The surface that the binder covered on RuvC, a Holliday junction-cleaving endonuclease, was mostly helical, with a short stretch of strand and a few loop residues. It mixed methionines and aliphatic side chains with lysines, glutamines and a histidine.

Target sequence: MQNTIRIIGIDPGLRRTGWGVIETLGNSLRFVASGTVTSDGELDLASRLCQLHDGLAEVVHGYQPHEAAVEQTFVNKDATATLKLGQARGIAMLVPARAGLRVAEYAPNAVKKAVIGVGHGEKQQIHMMLKVLMPKAEFKGNDAADALAIAICHAHNRQAVTSRLAALAG

Starting minibinder, 83 residues: GKRLKTLTMTEEQAKQFKERIKETMENTKELAKLFSKQLPNLKWRRKGEKIVLEMIIDEKDKDARLFWYYLSMAHYFMFGPNQ

Folding the sequences together gives this model.
């Protein structure tokens, strides 16, 4: 009996956090939904984190994923932006963990490599590859697309772990 | 130089893959343009009980390489590793 695995990918951001839900059945991918959770930039930090928390919790409750994947924070020269991303990322990890989901983390280059295999031109190539891999995918904006890419990366790594173990045994 | 690239599948998978190619062509202008240009270069061949999709690709032709890359990734996510 084959089991469908539903995966939520989360692309953290304090103002906007992208999410994407896919299903995998064996090697097959199916688009379920995608979107963005936003916070009000005029509110204090604690209130904004509550908005992200509540919005993501609603998504997790509504779609009932089995597993979650979150992109790792990449440190950049803007210390303020890095801190805000870390705060949003904490919520992105906490919500699925509180729902009992296994939460996997992926570096940005691992996500890109899993979806497009090449570096330059990443945004446009990710969008086109998403439509190649899941022709029925619907996403508005880069946050939702990036979240779907994170979900696909996790789907690929579940299979790659099995293949890696088989290769090592041989 | 020029390289022969292949993807192997069952007859049932080939029907599904042809459908995927059609769906992809209908998705965006960019994919439609790329696929329309490259599709005539594909050959579908039977090898025993399997179907082999093949294309000869000039390694200097970036569009052909990108096209094959898209097909290879779709094949992998639909059917698993090639073979």
């Amino acid at each position: 009996m084959q089991n469908t695995i539903r995966i939520i990918g989360i692309d953290p951001g304090l103002r906007r956090t992208g999410w994407g839900v896919i299903e995998t059945l064996g090697n097959s991918l199916r688009f379920v939904a995608s979107g963005t959770v936003t916070s009000d930039g005029e509110l204090d930090l604690a209130s904004r984190l509550c908005q992200l928390h509540d919005g993501l919790a609603e998504v997790v409750h509504g779609y009932q994923p089995h597993e979650a994947a979150v992109e790792q924070t990449f440190v950049n020269k803007d210390a303020t932006a890095t801190l805000k991303l870390g705060q949003a990322r904490g919520i992105a990890m906490l919500v699925p963990a509180r729902a009992g989901l296994r939460v996997a983390e992926y570096a940005p280059n691992a996500v890109k490599k899993a979806v497009i295999g090449v570096g330059h031109g990443e945004k446009q190539q990710i969008h086109m590859m998403l439509k190649v891999l899941m022709p029925k995918a619907e996403f508005k904006g880069n946050d939702a697309a990036d979240a779907l890419a994170i979900a696909i990366c996790h789907a690929h790594n579940r299979q790659a772990v099995t293949s890696r173990l088989a290769a090592l045994a041989g | 130089g020029k390289r022969l690239k292949t993807l192997t599948m069952t007859e049932e998978q080939a029907k599904q893959f042809k459908e995927r190619i059609k769906e992809t062509m209908e998705n965006t202008k960019e994919l439609a343009k790329l696929f329309s240009k490259q599709l005539p270069n594909l050959k579908w061949r039977r090898k025993g009980e399997k179907i082999v999709l093949e294309m000869i690709i000039d390694e200097k032709d970036k569009d052909a390489r990108l096209f094959w890359y898209y097909l290879s990734m779709a094949h992998y996510f639909m059917f698993g590793p090639n073979q």

All complexes described here were modeled, and the binding outcomes were predicted from them rather than measured. Each variant was made from the best design so far and compared with it. The starting design had no reliably predicted position on the target.

## Variant 1: M73I/P81Q

M73I/P81Q was predicted to impair binding. It placed a β-branched residue in the binder's third helix and replaced a loop proline with a more flexible glutamine. Neither this variant nor its parent could be placed confidently on RuvC, so no contacts explained the result.

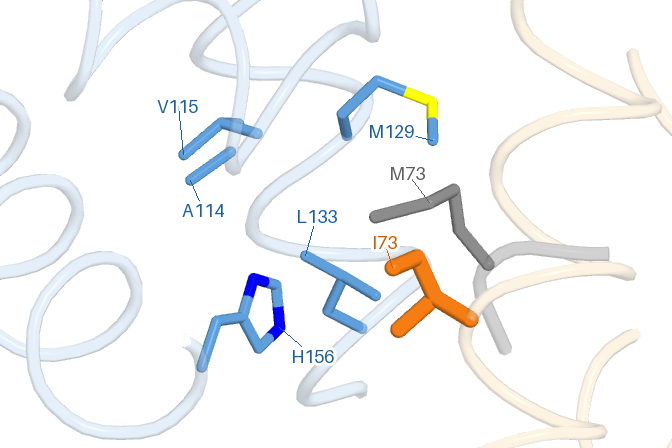
M73I near target A114, V115, M129, L133 and H156, with the old side chain in gray, the new one in orange and target residues in blue. Here and below, any dashes link polar atoms that lie close in one sampled model; only those that persist from model to model count as bonds in the text.

## Variant 2: R20Q/M73L

The pair R20Q/M73L was computed to be unfavorable. Glutamine removed a positive charge from the binder's first helix, while leucine kept position 73 hydrophobic. Leucine generally suits helices better than isoleucine, but the binding mode remained uncertain and the cause unclear.

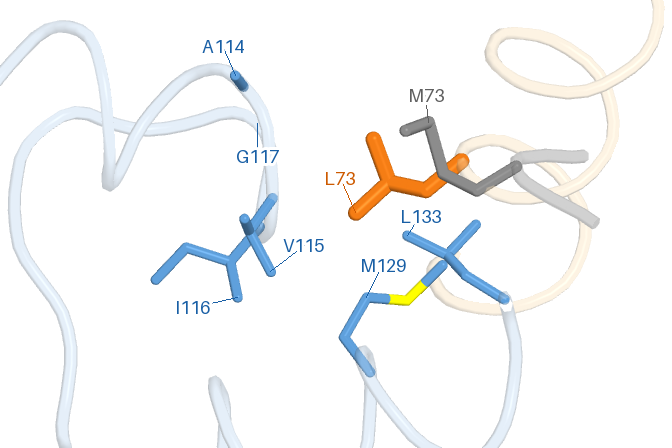
M73L with target residues A114 to G117, M129 and L133.

## Variant 3: E23F/M73W

Introducing E23F/M73W was predicted to impair binding. Large aromatic side chains can bury considerable surface when they find a matching site, but these did not give the binder a well-defined position. The starting sequence remained the best design so far.

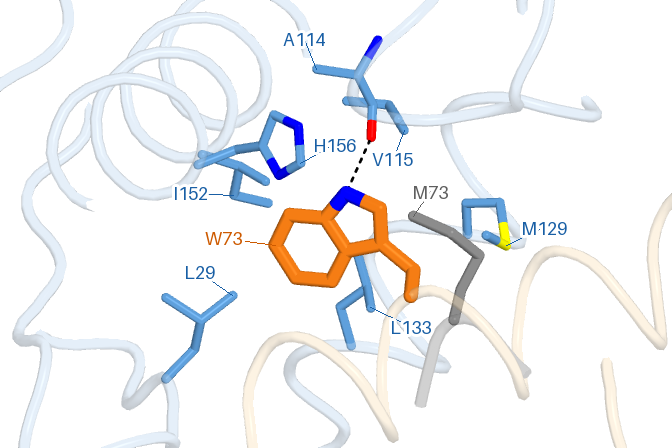
M73W among target L29, M129, L133, I152 and H156.

## Variant 4: E30Q

E30Q was predicted to improve binding greatly and was carried forward. The binder now took a confident position, with Q30 in its second helix resting against target M128. Glutamine is nearly the same size as glutamate but neutral, so the gain plausibly came from sparing a charged group the loss of water beside a hydrophobic side chain.

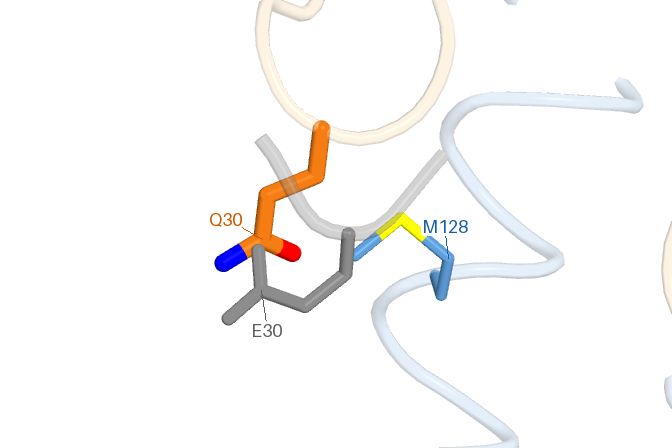
E30Q beside target M128.

## Variant 5: Y70W/Y76E

On the E30Q background, Y70W/Y76E was computed to be strongly unfavorable. Binder Y70 had nestled against target M128, M129 and V132, while binder Y76 had touched and hydrogen-bonded to target H156. The variant could no longer be placed reliably. Tryptophan may have been too bulky, or glutamate a poor substitute for a ring, but the two effects could not be separated.

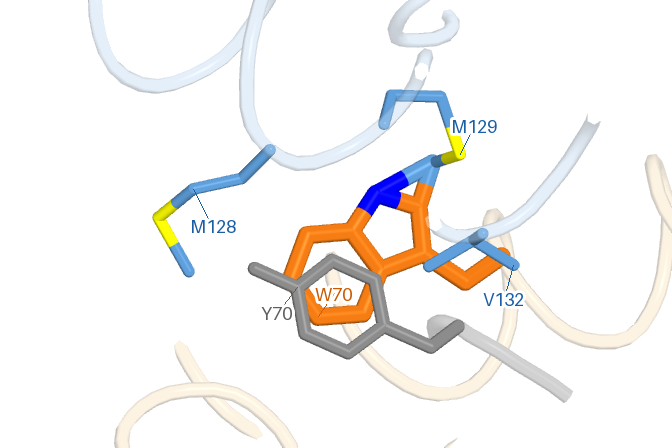
Y70W with target M128, M129 and V132.

## Variant 6: R20A/M78L

R20A/M78L was predicted to impair binding severely, and the modeled complex became uncertain. Binder R20 had hydrogen-bonded to the backbone of target L133 and leaned on P135, both probably beyond an alanine's reach. Binder M78 had bonded to target N27 through its own backbone, which leucine could also offer. That made the missing arginine the likelier cause.

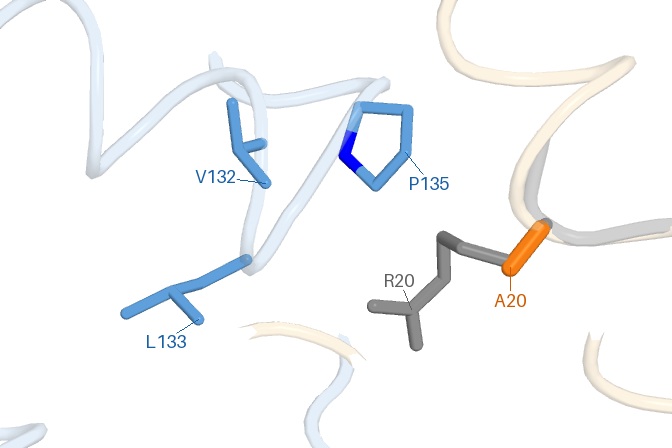
R20A near target V132, L133 and P135, with the variant superimposed on the earlier design's pose.

## Variant 7: L34F/E49D

L34F/E49D was computed to be favorable, and both mutations were kept. Binder L34 had made no consistent contact, whereas F34 reached target M128. Position 49 had no stable contact before or after. Aromatic rings pair well with methionine, suggesting that F34 mattered more, although it was not tested alone.

Elsewhere, binder N27 traded packing against target P135 for a hydrogen bond to its backbone and contact with K131. Binder F35 took over from L31 against target V132, and binder Y69 lost a hydrogen bond to the backbone of target I116.

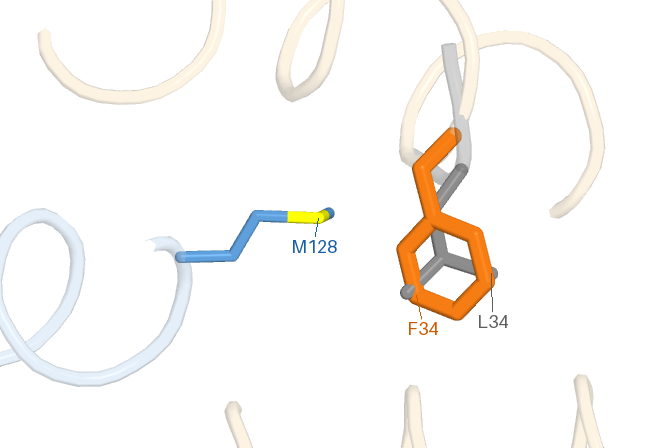
L34F beside target M128, with the old binder superimposed on the new pose.

## Variant 8: E23L/F35W

Together, E23L/F35W were predicted to impair binding greatly. Binder E23 had only grazed target P135, while binder F35 had sat against target V132. No dependable binding mode survived the changes. The larger indole may have crowded the contact with the valine, though the lost charge could also have mattered.

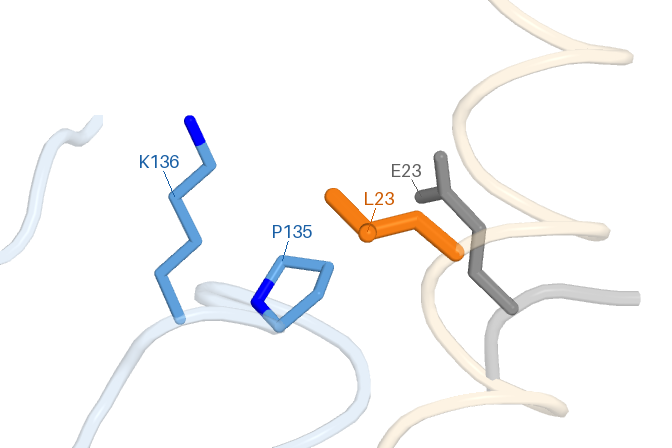
E23L near target P135 and K136.

## Variant 9: Y76K

The single mutation Y76K was computed to be highly unfavorable. The binder's tyrosine had lain against target H156, and with lysine the whole placement became uncertain. A flexible, charged chain probably could not replace the flat surface that the ring presented to histidine.

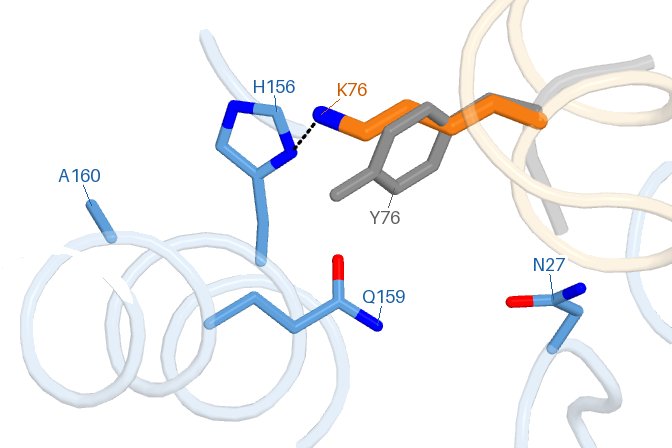
Y76K with target N27, H156, Q159 and A160.

## Variant 10: L31K

L31K was predicted to impair binding sharply. Binder L31 had contacted target M128 and K131, and its replacement left no trustworthy complex. Lysine would bring a positive charge next to both a hydrophobic methionine and another lysine, so charge burial and repulsion were both plausible penalties.

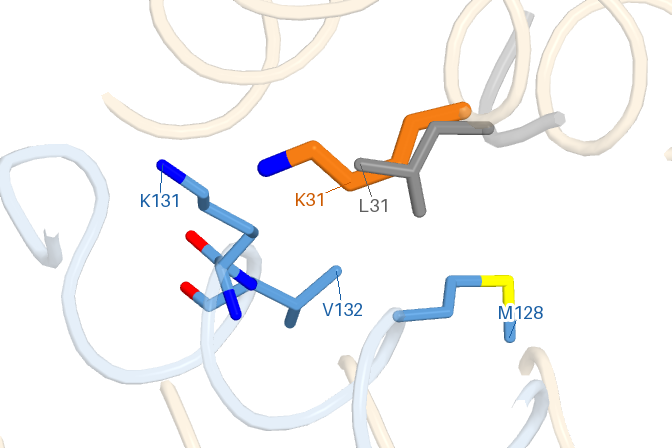
L31K beside target M128, K131 and V132.

## Variant 11: Q30L/Y70I

The combination Q30L/Y70I was computed to be unfavorable. Binder L30 touched target Q124 and M128 but lacked glutamine's hydrogen bond to Q124. Binder I70 still met target M129 and V132, but lost tyrosine's contact with M128 and its hydrogen bond to the Q125 backbone. Binder M73 also shifted from target H156 to L133. Hydrophobic contact alone apparently did not make up for the lost polar interactions.

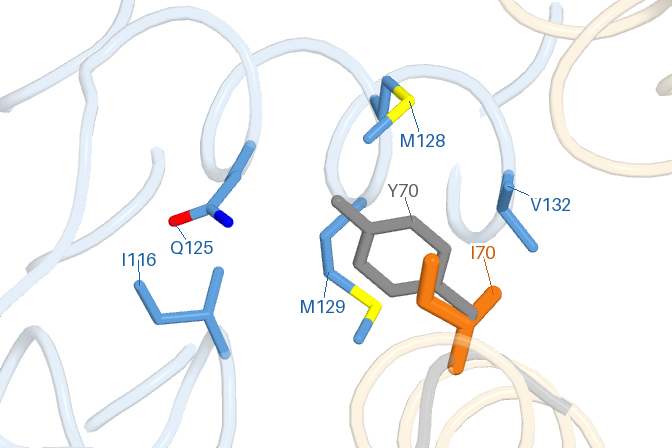
Y70I among target I116, Q125, M128, M129 and V132.

## Variant 12: N27Y/G80H

N27Y/G80H was predicted to impair binding severely, leaving the binder's position unresolved. Binder N27 had rested on target K131 and hydrogen-bonded to the P135 backbone, while binder G80 had just brushed target N27. Tyrosine may not have fitted where the small amide did, or histidine may have restricted a loop that relied on glycine's flexibility.

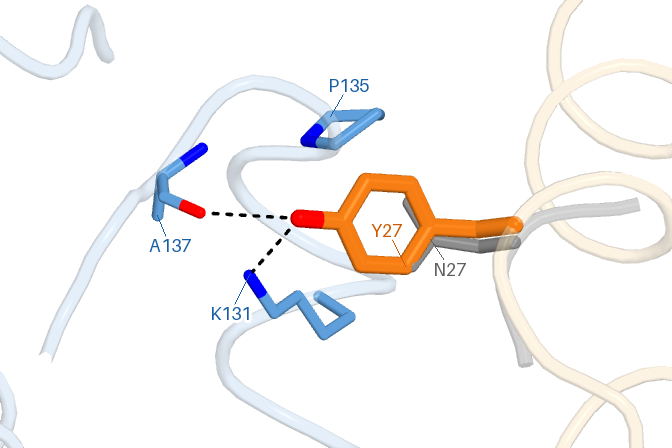
N27Y near target K131, P135 and A137.

## Variant 13: R20W/L66R

R20W/L66R was computed to be very unfavorable, and no reliable arrangement emerged. Binder R20 had hydrogen-bonded to the backbone of target V132 and L133 and touched P135. Binder L66 had contacted target I116 and Q125. Tryptophan lacks arginine's fan of hydrogen-bond donors, and R66 would put charge beside an isoleucine, so either could have been responsible.

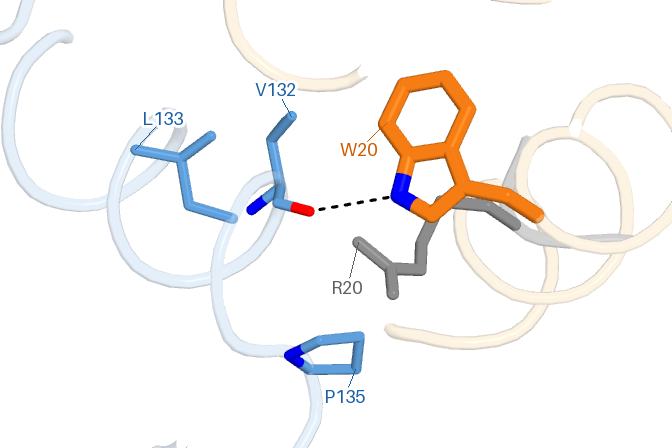
R20W with target V132, L133 and P135.

## Variant 14: N27F/F77H

Making N27F/F77H was predicted to impair binding greatly. Binder F27 touched target K131 and P135 but lost the hydrogen bond to the P135 backbone. Binder F77 had sat among target L29, L133, I152, A155 and H156, with a backbone-to-backbone bond to S28. Of that packing, H77 kept only L29, and it hydrogen-bonded instead to target N27 and H156.

Binder Y76 also gained contact with target N27, while binder Y69 lost packing against target A114. The new hydrogen bonds seemingly could not repay the loss of hydrophobic burial, although N27F may have shared the blame.

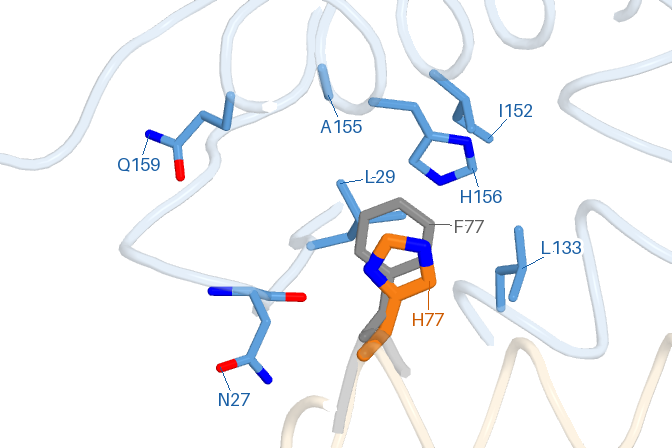
F77H among target N27, L29, L133, I152, A155 and H156.

## Variant 15: Y70I/F77L

Y70I/F77L was computed to be strongly unfavorable. It shrank the binder residues facing target M128, M129 and V132 and the cluster around L29 and I152, and the complex lost definition. Y70I had allowed a defined complex when paired with Q30L, hinting that leucine was too small to stand in for F77.

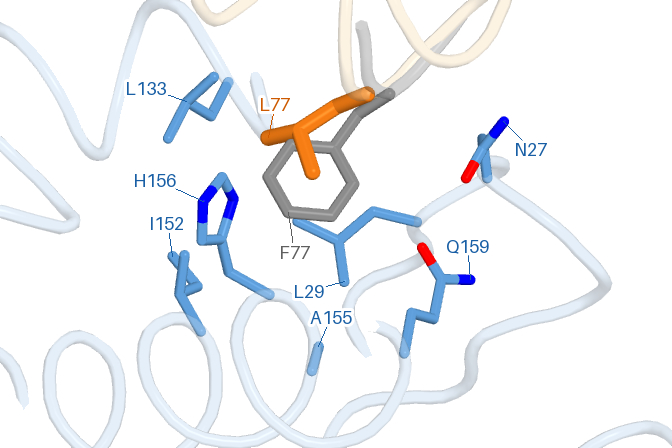
F77L with target L29, L133, I152, A155 and H156.

## Variant 16: T24I/Y69H

T24I/Y69H was predicted to improve binding and became the best design so far. Binder position 24 kept its contact with target V132, now through a fully hydrophobic side chain. Binder Y69 had hydrogen-bonded to the backbone of target K113 and A114 and lain across A114 to G117 and M129. H69 bonded to the backbone of target A114 and G117 and packed only against I116 and G117.

Binder M73 gained contact with target L133, while binder R20 lost its packing against target P135. A better match to the valine, better hydrogen-bond geometry, or both may have outweighed the reduced packing.

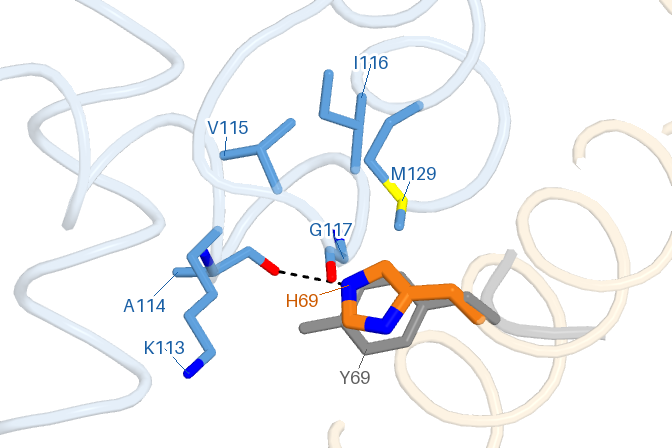
Y69H beside target residues K113 to G117 and M129.

## Variant 17: Y76H/F77L

The adjacent mutations Y76H/F77L were predicted to impair binding severely. Both original binder rings had touched target H156, with F77 also reaching into the neighboring hydrophobic cluster. The variant had no dependable placement. This again suggested a need for phenylalanine at 77, though the smaller, polar ring at 76 may have contributed.

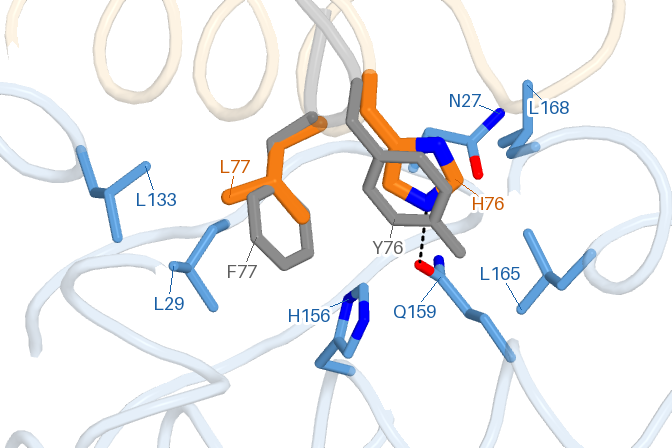
Y76H and F77L near target N27, L29, L133, H156 and Q159.

## Variant 18: N41R/Y76F

N41R/Y76F was computed to be favorable, and both mutations were retained. Binder position 41 made no lasting target contact with either residue. Binder F76 preserved the contact with target H156 and added Q159 and A160. Binder P81 now met target S163, while binder E23 lost touch with target P135. Removing the hydroxyl may have let the ring settle along the target helix, though an indirect effect of R41 remained possible.

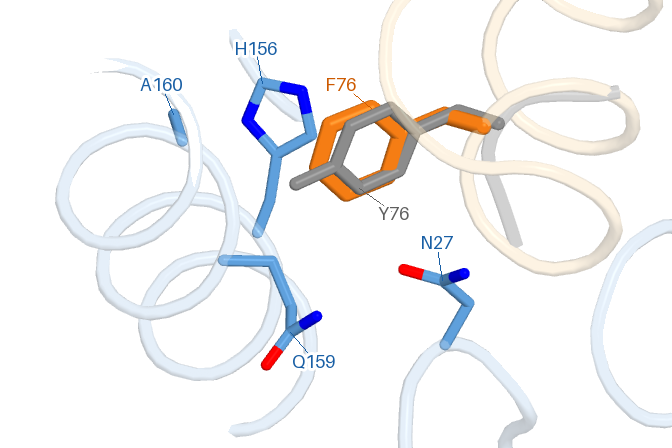
Y76F with target N27, H156, Q159 and A160.

## The resulting design and its lessons

Variant 18 was the best overall, carrying T24I/E30Q/L34F/N41R/E49D/Y69H/Y76F. It had a confidently modeled interface and was predicted to bind far better than the starting design.

Final sequence: GKRLKTLTMTEEQAKQFKERIKEIMENTKQLAKFFSKQLPRLKWRRKGDKIVLEMIIDEKDKDARLFWHYLSMAHFFMFGPNQ

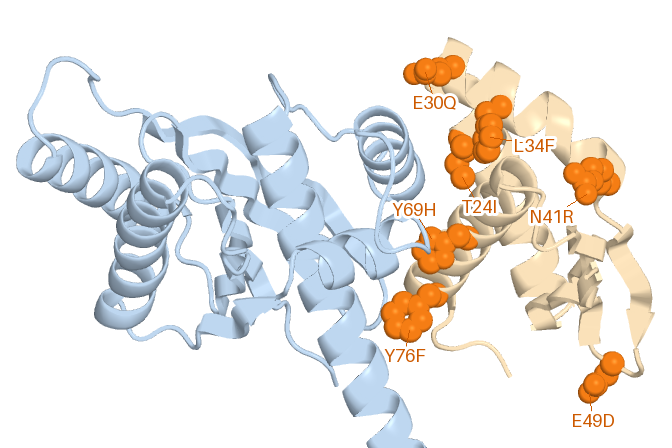
The whole final complex, with the target in pale blue, the binder in pale orange and side chains that differ from the start as orange spheres.

The predictions favored hydrophobic cover for target M128, M129, V132 and L133, supplied by binder I24, L31, F34, F35, Y70 and M73, with binder L66 against target I116. They also favored phenylalanines at binder positions 76 and 77, one lying against target H156 and the other entering the cluster around target L29 and I152.

Around this core, the favored designs had hydrogen-bonding side chains. Neutral glutamine at binder position 30, which came to bond with target Q124, gave the only gain traced to a single mutation. Binder N27, H69 and Y70 bonded to the target backbone, as R20 had in earlier models.

The clearest changes to avoid were lysines at binder positions 31 and 76, each strongly unfavorable by itself in the calculations. With less certainty, the paired mutations argued against replacing binder R20, Y70 or F77, or enlarging binder N27 or F35. Overall, the predictions favored uncharged, closely fitting side chains over this target's hydrophobic surface, with hydrogen-bond donors kept wherever its backbone was within reach.